A surface of acidic side chains, aromatic rings and small alanines poses a mixed chemical problem: a binder must cover the nonpolar parts without stranding the charges beside them. This site lies mostly on the helices of a DUF1488 family protein from Gammaproteobacteria, and the binder is a nanobody (VHH). Every structure here is a prediction, and every statement about binding is inferred from those predictions, never measured.

Target sequence: MEEWTFDYDDHEYKINPRSIEFVGACNGNRYVFRVLASTLNDFFETADDRESAIDNYLENMDDIHRAAESVAAENEENEDSPHFYIEAEDLAEFC

Starting nanobody: DVQLQASGGGSVQAGGSLRLSCVASQNVDDFSIVGWYRQVPGSQRERVALIYKERAFYAGSVEGRFTISRDNAKNSIYLQMNNLKPEDSAVYYCRARSGRSYWGQGTQVTVSS

Modelled complex:
């Protein structure tokens, strides 16, 4: 059973594509996860802008981190950052 | 406040079928997500099937054997379980989300070999 840790301050808004990237650590390795801003805003039914995406992430980050653990358990990481993608169905499962 | 009542569990031999039902206290069209989860003692609750934006999503272990559906006229969510296997034995919980998730109290499914 792998133990993941997520630092609540370790995230960044990106613009190409518009997304939130955040970092989790497992077994001494750091992995970058990406969720698109539009995916967050559509799922949480908010306006599709930067501020809404950030608010959706911050207000739900514990559930989003649980989704990230599941994604990492079920998929191989990409060679380059971001190592994992969070999709709408992952949010639907955990949020 | 939303209430969900799950039923339809029971004991069945491997290869058999069961249909779970979950009756909601309000119209199931009001929920952005409806779904079924299961839990074996000592493990975390896991997703079996859910409907989100009119699309169904299944755990890989049940795909092709289980079908989730809803009936708005009866305020009900169903899980048709075919070709049951011993590893399907668990307590099954229904879920409905509107702003937050609501959970049924569970129904036991036991599949014997």
């Amino acid at each position: 059973m792998e133990e993941w840790t997520f630092d609540y301050d370790d995230h960044e808004y990106k613009i190409n594509p518009r997304s939130i990237e955040f970092v989790g650590a497992c077994n001494g390795n750091r992995y970058v996860f990406r969720v698109l801003a539009s995916t967050l805003n559509d799922f949480f039914e908010t306006a599709d802008d930067r501020e809404s995406a950030i608010d959706n992430y911050l207000e739900n980050m514990d559930d989003i981190h649980r989704a990230a653990e599941s994604v990492a358990a079920e998929n191989e990481e990409n060679e380059d950052s971001p190592h994992f993608y969070i999709e709408a169905e992952d949010l639907a499962e955990f949020c | 406040d939303v209430q969900l009542q799950a039923s339809g569990g029971g004991s069945v031999q491997a290869g058999g079928s069961l249909r779970l039902s979950c009756v909601a206290s309000q119209n199931v069209d009001d929920f952005s997500i409806v779904g079924w989860y299961r839990q074996v003692p000592g493990s975390q609750r896991e997703r079996v099937a859910l409907i989100y934006k009119e699309r169904a999503f299944y755990a890989g272990s049940v795909e092709g054997r289980f079908t989730i559906s809803r009936d708005n006229a009866k305020n009900s969510i169903y899980l048709q379980m075919n070709n049951l296997k011993p590893e399907d034995s668990a307590v099954y919980y229904c879920r409905a989300r509107s702003g937050r998730s609501y959970w049924g109290q569970g129904t036991q499914v036991t599949v014997s070999s």

Residues are numbered sequentially along each chain, without an antibody numbering scheme. Mutations are always in the binder, and each variant is compared with the parent sequence, the best design up to that point.

Q: Binder R95, in CDR3, hydrogen-bonds to the backbone of target A92 and C95. What does R95→K do?

A: It ranks far lower, and no reliable complex is predicted. Lysine keeps the charge but probably cannot span the same backbone oxygens as arginine's broad guanidinium group.

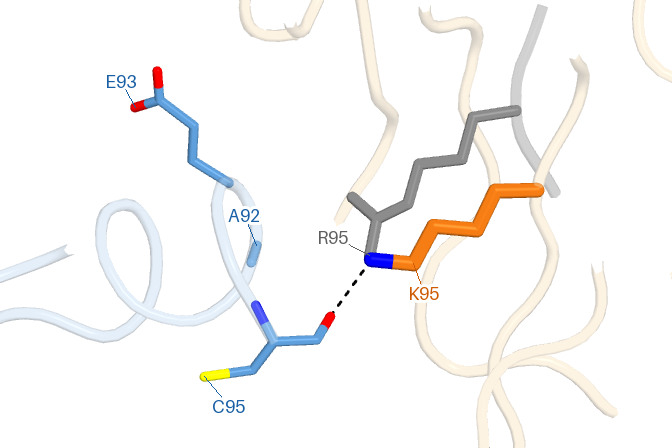
R95→K near target A92, E93 and C95, with the old side chain gray, the new one orange and target residues blue. These views use one predicted model apiece and draw its polar contacts as dashes; the text counts only contacts that most of the models share.

Q: In CDR2, R55 has no consistent contact with the target, while F57 rests against target E89. How does R55→S + F57→M fare?

A: This variant is predicted to bind more tightly and becomes the parent sequence. S55 stays off the interface, and M57 still lies against E89. Flexible methionine may fit that glutamate better, but the contacts show no clear cause and neither mutation can be credited alone.

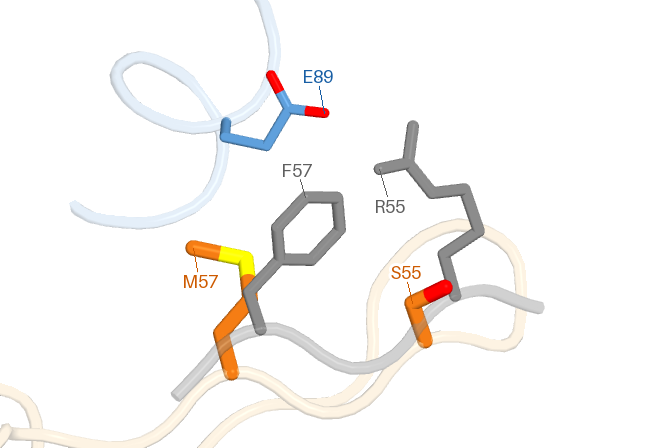
R55→S + F57→M, with target E89.

Q: R95 bonds to the target backbone, and S101, also in CDR3, grazes target C95. What follows from R95→P + S101→R?

A: The pair is computed to be strongly unfavorable, with no dependable binding mode. Proline cannot donate R95's hydrogen bonds and may distort the base of the loop, though this variant alone cannot separate the mutations.

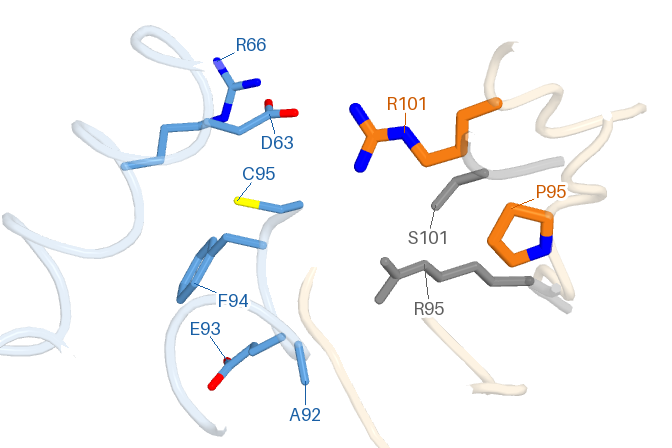
R95→P + S101→R, overlaid on the parent's pose, with target D63, R66, A92, E93, F94 and C95.

Q: Y52 in CDR2 lies against target F43, A88 and A92. What happens with Y52→L?

A: Predicted binding is much weaker, and the nanobody's placement becomes uncertain. Leucine is hydrophobic, but it probably lacks the flat face and reach needed to cover this patch.

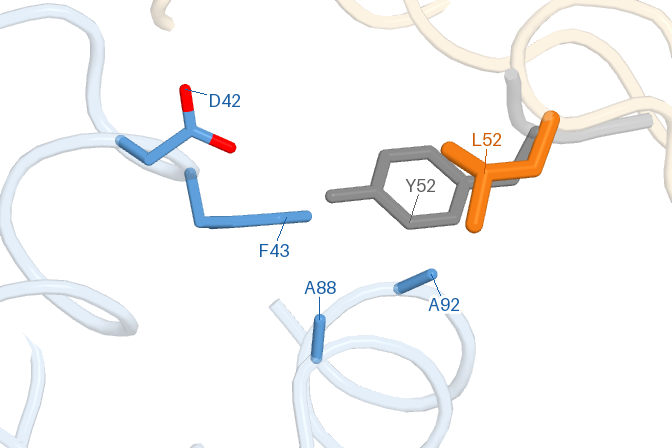
Y52→L, overlaid on the parent's pose, with target D42, F43, A88 and A92.

Q: L50 in CDR2 leans on target E93. What is the effect of L50→N?

A: The ranking is essentially unchanged, and the parent sequence stays. N50 only brushes target A92 and E93, suggesting that leucine's contact contributes little and that a polar residue of similar size can stand in.

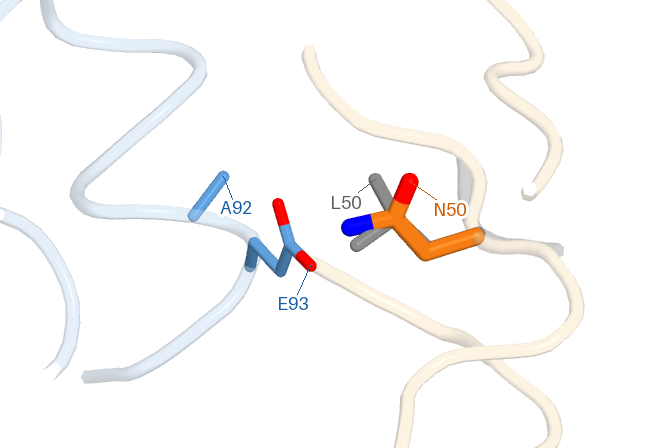
L50→N, with target A92 and E93.

Q: I33 in CDR1 sits against target F43 and A92. How does I33→M compare?

A: It ranks much lower and yields no trustworthy complex. Both residues are nonpolar, so shape is the likely issue: compact, branched isoleucine may fill a space that the longer methionine fits poorly.

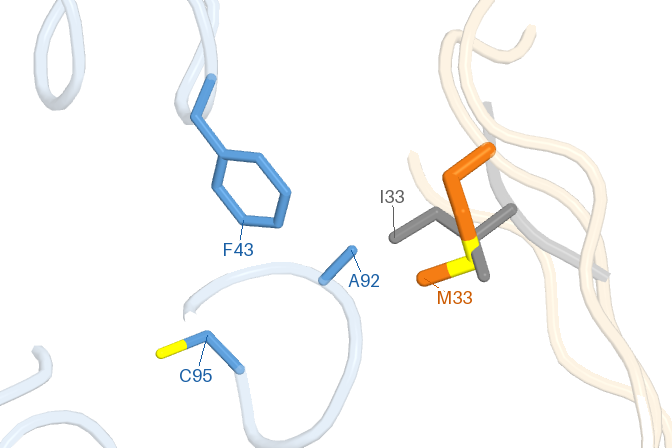
I33→M, with target F43, A92 and C95.

Q: Y52 covers target F43, A88 and A92. What comes of Y52→D?

A: The mutation is computed to be highly unfavorable, and no clear docking arrangement emerges. Like leucine, aspartate gives up the ring. It also brings negative charge to an acidic neighborhood, which may add to the cost.

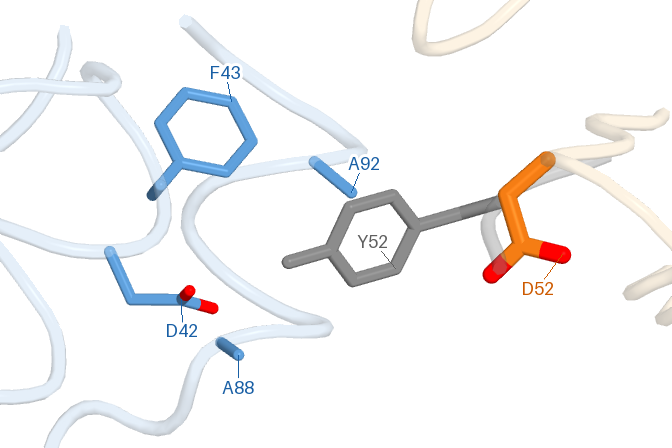
Y52→D, overlaid on the parent's pose, with target D42, F43, A88 and A92.

Q: M57 touches target E89, and R97 in CDR3 lies along target F43 and F44. What about M57→H + R97→E?

A: Binding is predicted to be far weaker, with the complex left unresolved. Arginine can lie against aromatic rings, whereas glutamate suits them poorly and may be repelled by nearby acids. That is a plausible cause, but H57 could also contribute.

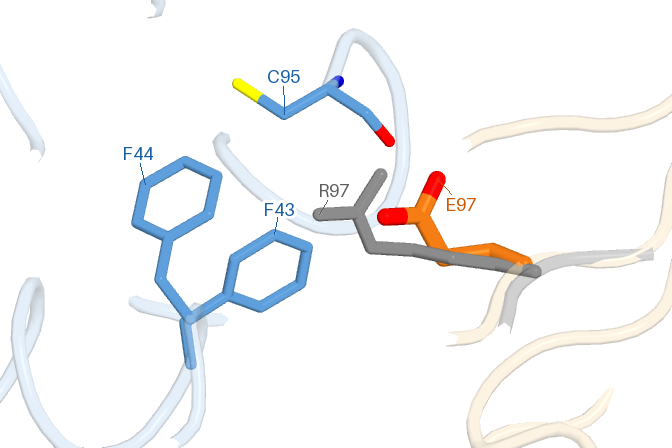
R97→E, overlaid on the parent's pose, with target F43, F44 and C95.

Q: K53 in CDR2 forms a salt bridge with target D42, while R97 meets target F43 and F44. Where does K53→R + R97→H land?

A: It ranks far below the parent sequence, without a credible bound structure. R53 could in principle keep the salt bridge, while histidine is shorter than arginine and mostly neutral. Position 97 is therefore the likelier cause, though neither mutation is isolated.

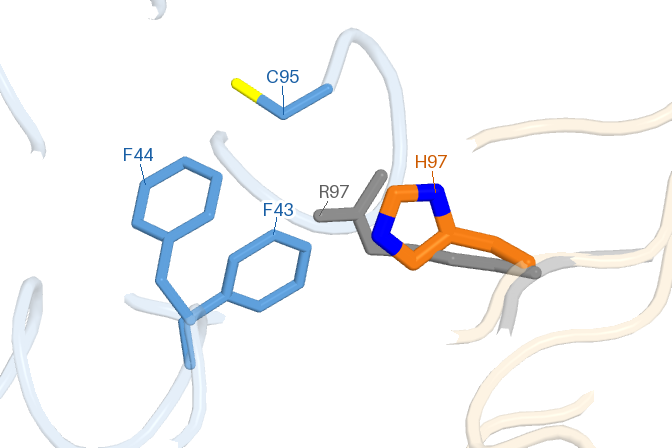
R97→H, overlaid on the parent's pose, with target F43, F44 and C95.

Q: S101 makes only glancing contact with target C95. What does S101→R do alone?

A: It is computed to be favorable and is carried forward. R101 forms a salt bridge with target D63, hydrogen-bonds to the backbone of F94 and rests against C95. These gains apparently outweigh its closeness to the positively charged target R66. The result also points to proline as the problem in R95→P + S101→R.

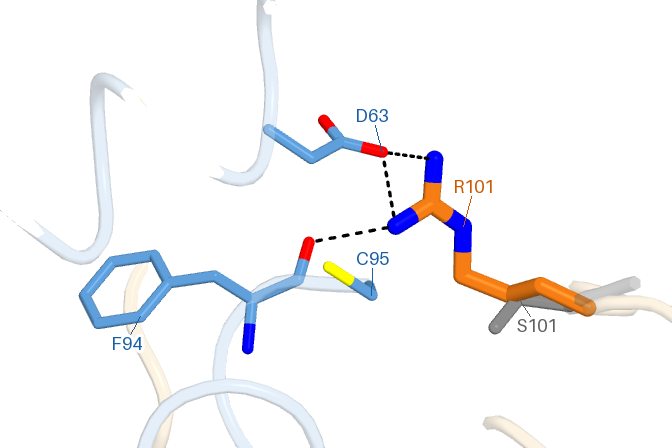
S101→R, with target D63, F94 and C95.

Q: M57 lies against target E89, and R101 engages target D63, F94 and C95 while sitting near R66. What is the result of M57→F + R101→G?

A: The variant ranks much lower, and its binding mode is uncertain. Glycine removes the side chain behind R101's contacts and may loosen CDR3. Phenylalanine at 57 is compatible with the starting complex, so glycine is the stronger suspect, although the effects are not separated.

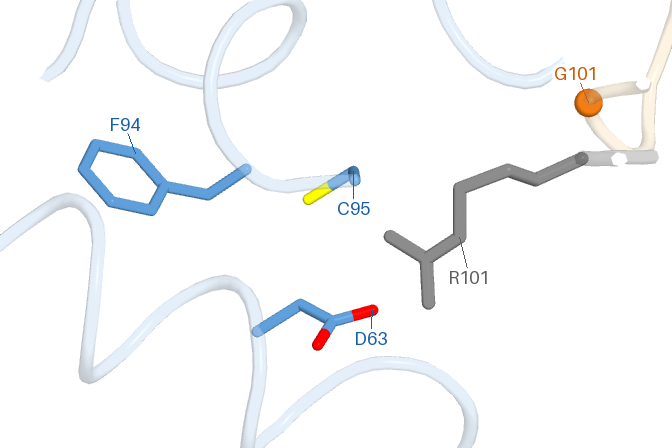
R101→G, with target D63, F94 and C95.

Q: R95 hydrogen-bonds to the backbone of target A92 and C95, and R101 to that of F94, besides pairing with D63. How does R95→Y + R101→F turn out?

A: It is predicted to bind far more weakly, with no convincing placement on the target. These rings carry no charge and are unlikely to reproduce the arginines' hydrogen bonds. Either mutation might be enough to explain the loss.

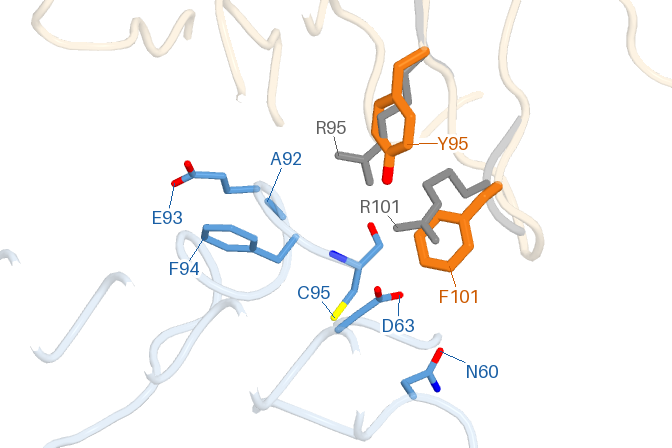
R95→Y + R101→F, overlaid on the parent's pose, with target N60, D63, A92, E93, F94 and C95.

Q: In the current parent sequence, L50 contacts target A92 and E93. What does L50→Y bring?

A: The change is computed to be very unfavorable, and the predicted complex is unreliable. Since asparagine is tolerated here, bulk is the likely problem: a tyrosine ring may not fit against the target helix.

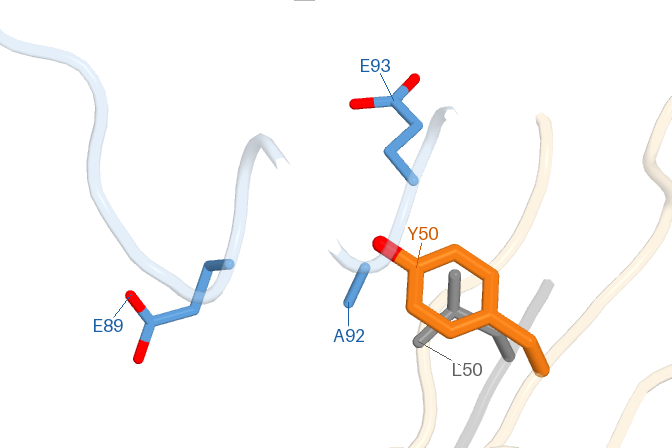
L50→Y, with target E89, A92 and E93.

Q: R101 reaches target D63, F94 and C95, close to target R66. What happens with R101→N?

A: This variant ranks higher and takes over as the parent sequence. N101 gives up the salt bridge and the bond to F94, and hydrogen-bonds to the backbone of target C95. A short, neutral amide may make its bond with less loss of flexibility, and it avoids repulsion from R66.

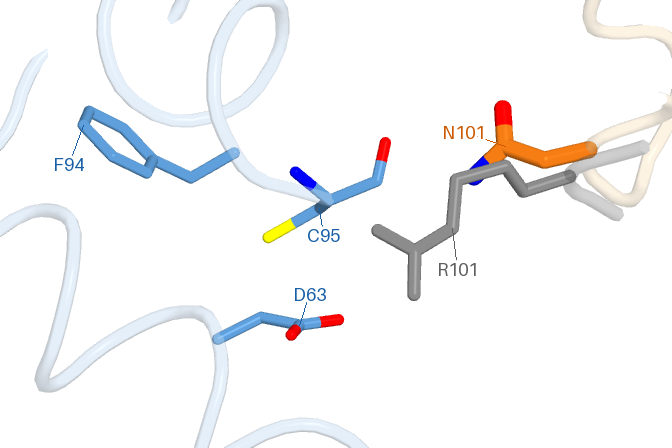
R101→N, with target D63, F94 and C95.

Q: N101 hydrogen-bonds to the backbone of target C95. How does N101→L fare?

A: Much weaker binding is predicted. L101 still sits against C95, and binder L50 gains contact with target A92, but the hydrogen bond is gone. Because leucine and asparagine are similar in size, the polar group appears to be what matters.

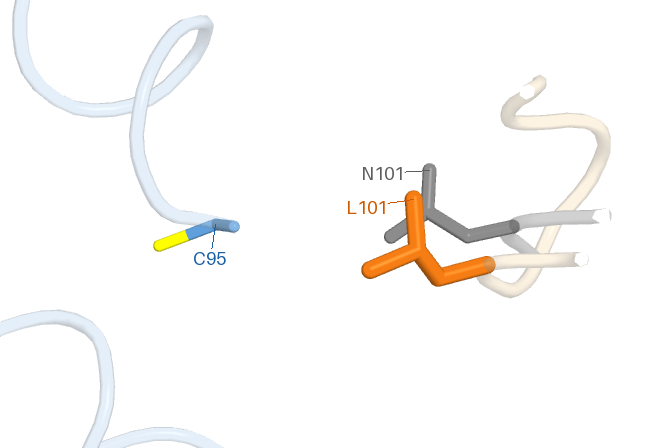
N101→L, with target C95.

Q: I33 meets target F43 and A92, and L50 meets target E93. What is the outcome of I33→M + L50→Y?

A: The combination ranks far lower and has no well-defined bound position. Each mutation is strongly unfavorable alone in earlier predictions, and nothing suggests that one makes room for the other.

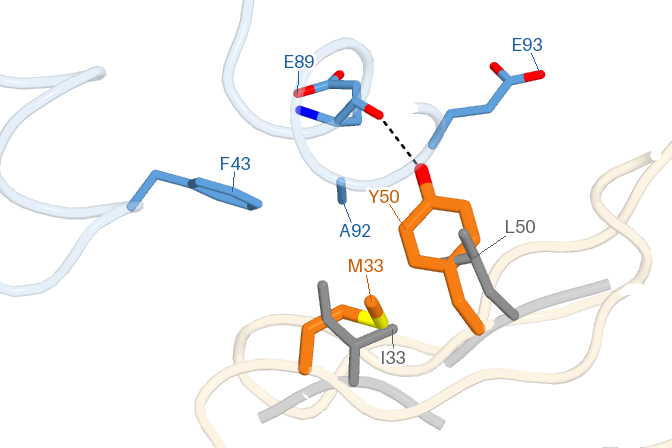
I33→M + L50→Y, with target F43, E89, A92 and E93.

Q: Y52 spans target F43, A88 and A92, while N101 bonds to the backbone of target C95. What does Y52→W + N101→I do?

A: It is computed to be strongly unfavorable, leaving the docking in doubt. Tryptophan may be too large, but isoleucine, like leucine, cannot make the side-chain hydrogen bond at 101. The result therefore says little about tryptophan itself.

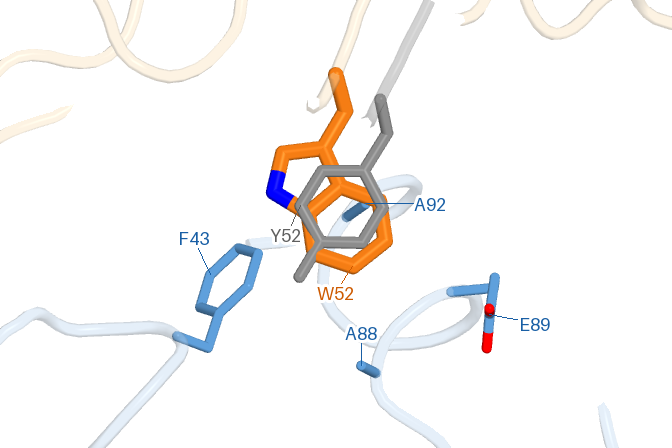
Y52→W, with target F43, A88, E89 and A92.

Q: With the ring of Y52 against target F43, A88 and A92, how does Y52→I alone compare?

A: It is predicted to bind much more weakly, and no settled complex appears. Isoleucine echoes leucine, suggesting that hydrophobicity cannot replace the shape and reach of tyrosine.

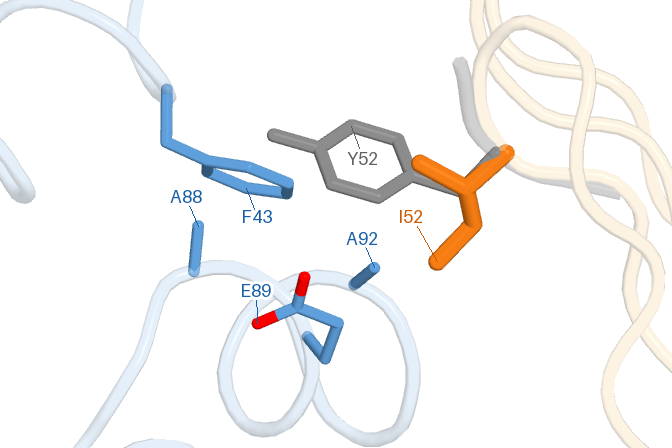
Y52→I, overlaid on the parent's pose, with target F43, A88, E89 and A92.

Q: Y52 and R97 both touch target F43, and Y52 also covers A88 and A92. What comes of Y52→I + R97→V?

A: The variant ranks far lower, again without a reliable complex. Both side chains become shorter, probably uncovering F43. Y52→I already causes a large drop alone, so the cost of valine is unknown.

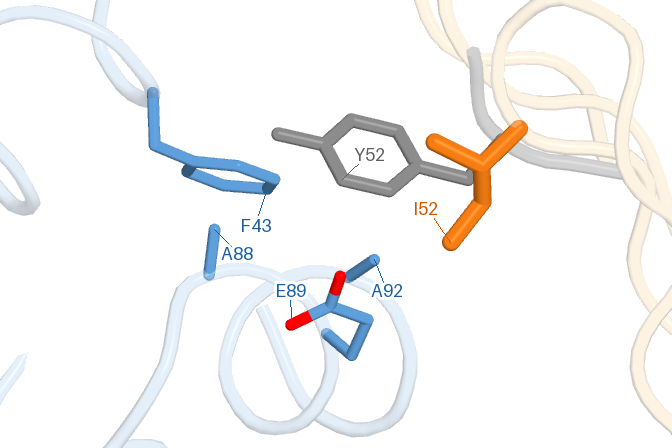
Y52→I, overlaid on the parent's pose, with target F43, A88, E89 and A92.

The best design overall carries R55→S + F57→M + S101→N, with position 101 passing through arginine on the way. It ranks far higher than the starting nanobody, and its predicted interface is moderately confident.

Final sequence: DVQLQASGGGSVQAGGSLRLSCVASQNVDDFSIVGWYRQVPGSQRERVALIYKESAMYAGSVEGRFTISRDNAKNSIYLQMNNLKPEDSAVYYCRARSGRNYWGQGTQVTVSS

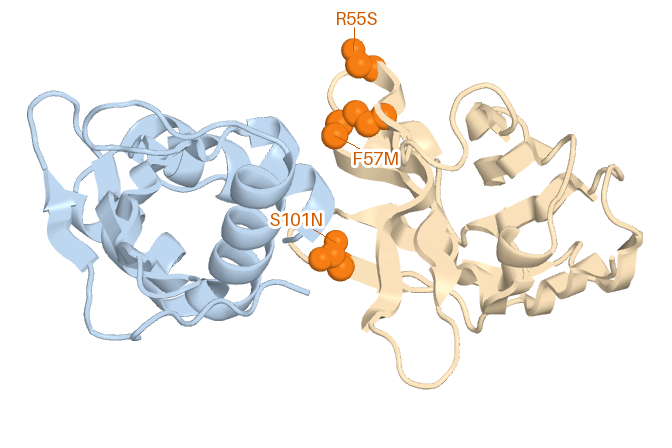
The whole final complex, with the target pale blue, the binder pale orange and side chains that differ from the start as orange spheres.

For this target, the predictions favor close-fitting cover over F43, A88 and A92, supplied by binder Y52 and the compact, branched I33. Binder R97 also lies against F43. Every variant that replaces it ranks far lower, though always with another mutation present.

They also favor hydrogen-bond donors facing the target backbone at A92 and C95: arginine at binder position 95, where even lysine falls short, and asparagine at 101, ahead of arginine and serine. Around this core, binder K53 pairs with target D42, framework R47 pairs with E93, and framework Y37 bonds to the E93 backbone, although none is tested alone. Methionine at 57, against target E89, is favored together with serine at 55, and position 50 accepts leucine or asparagine.

The predictions argue against aliphatic or acidic residues at 52, methionine at 33, a bulky ring at 50 and nonpolar residues at 101. Acidic as this target is, they reward fit and well-placed hydrogen bonds more consistently than added positive charge.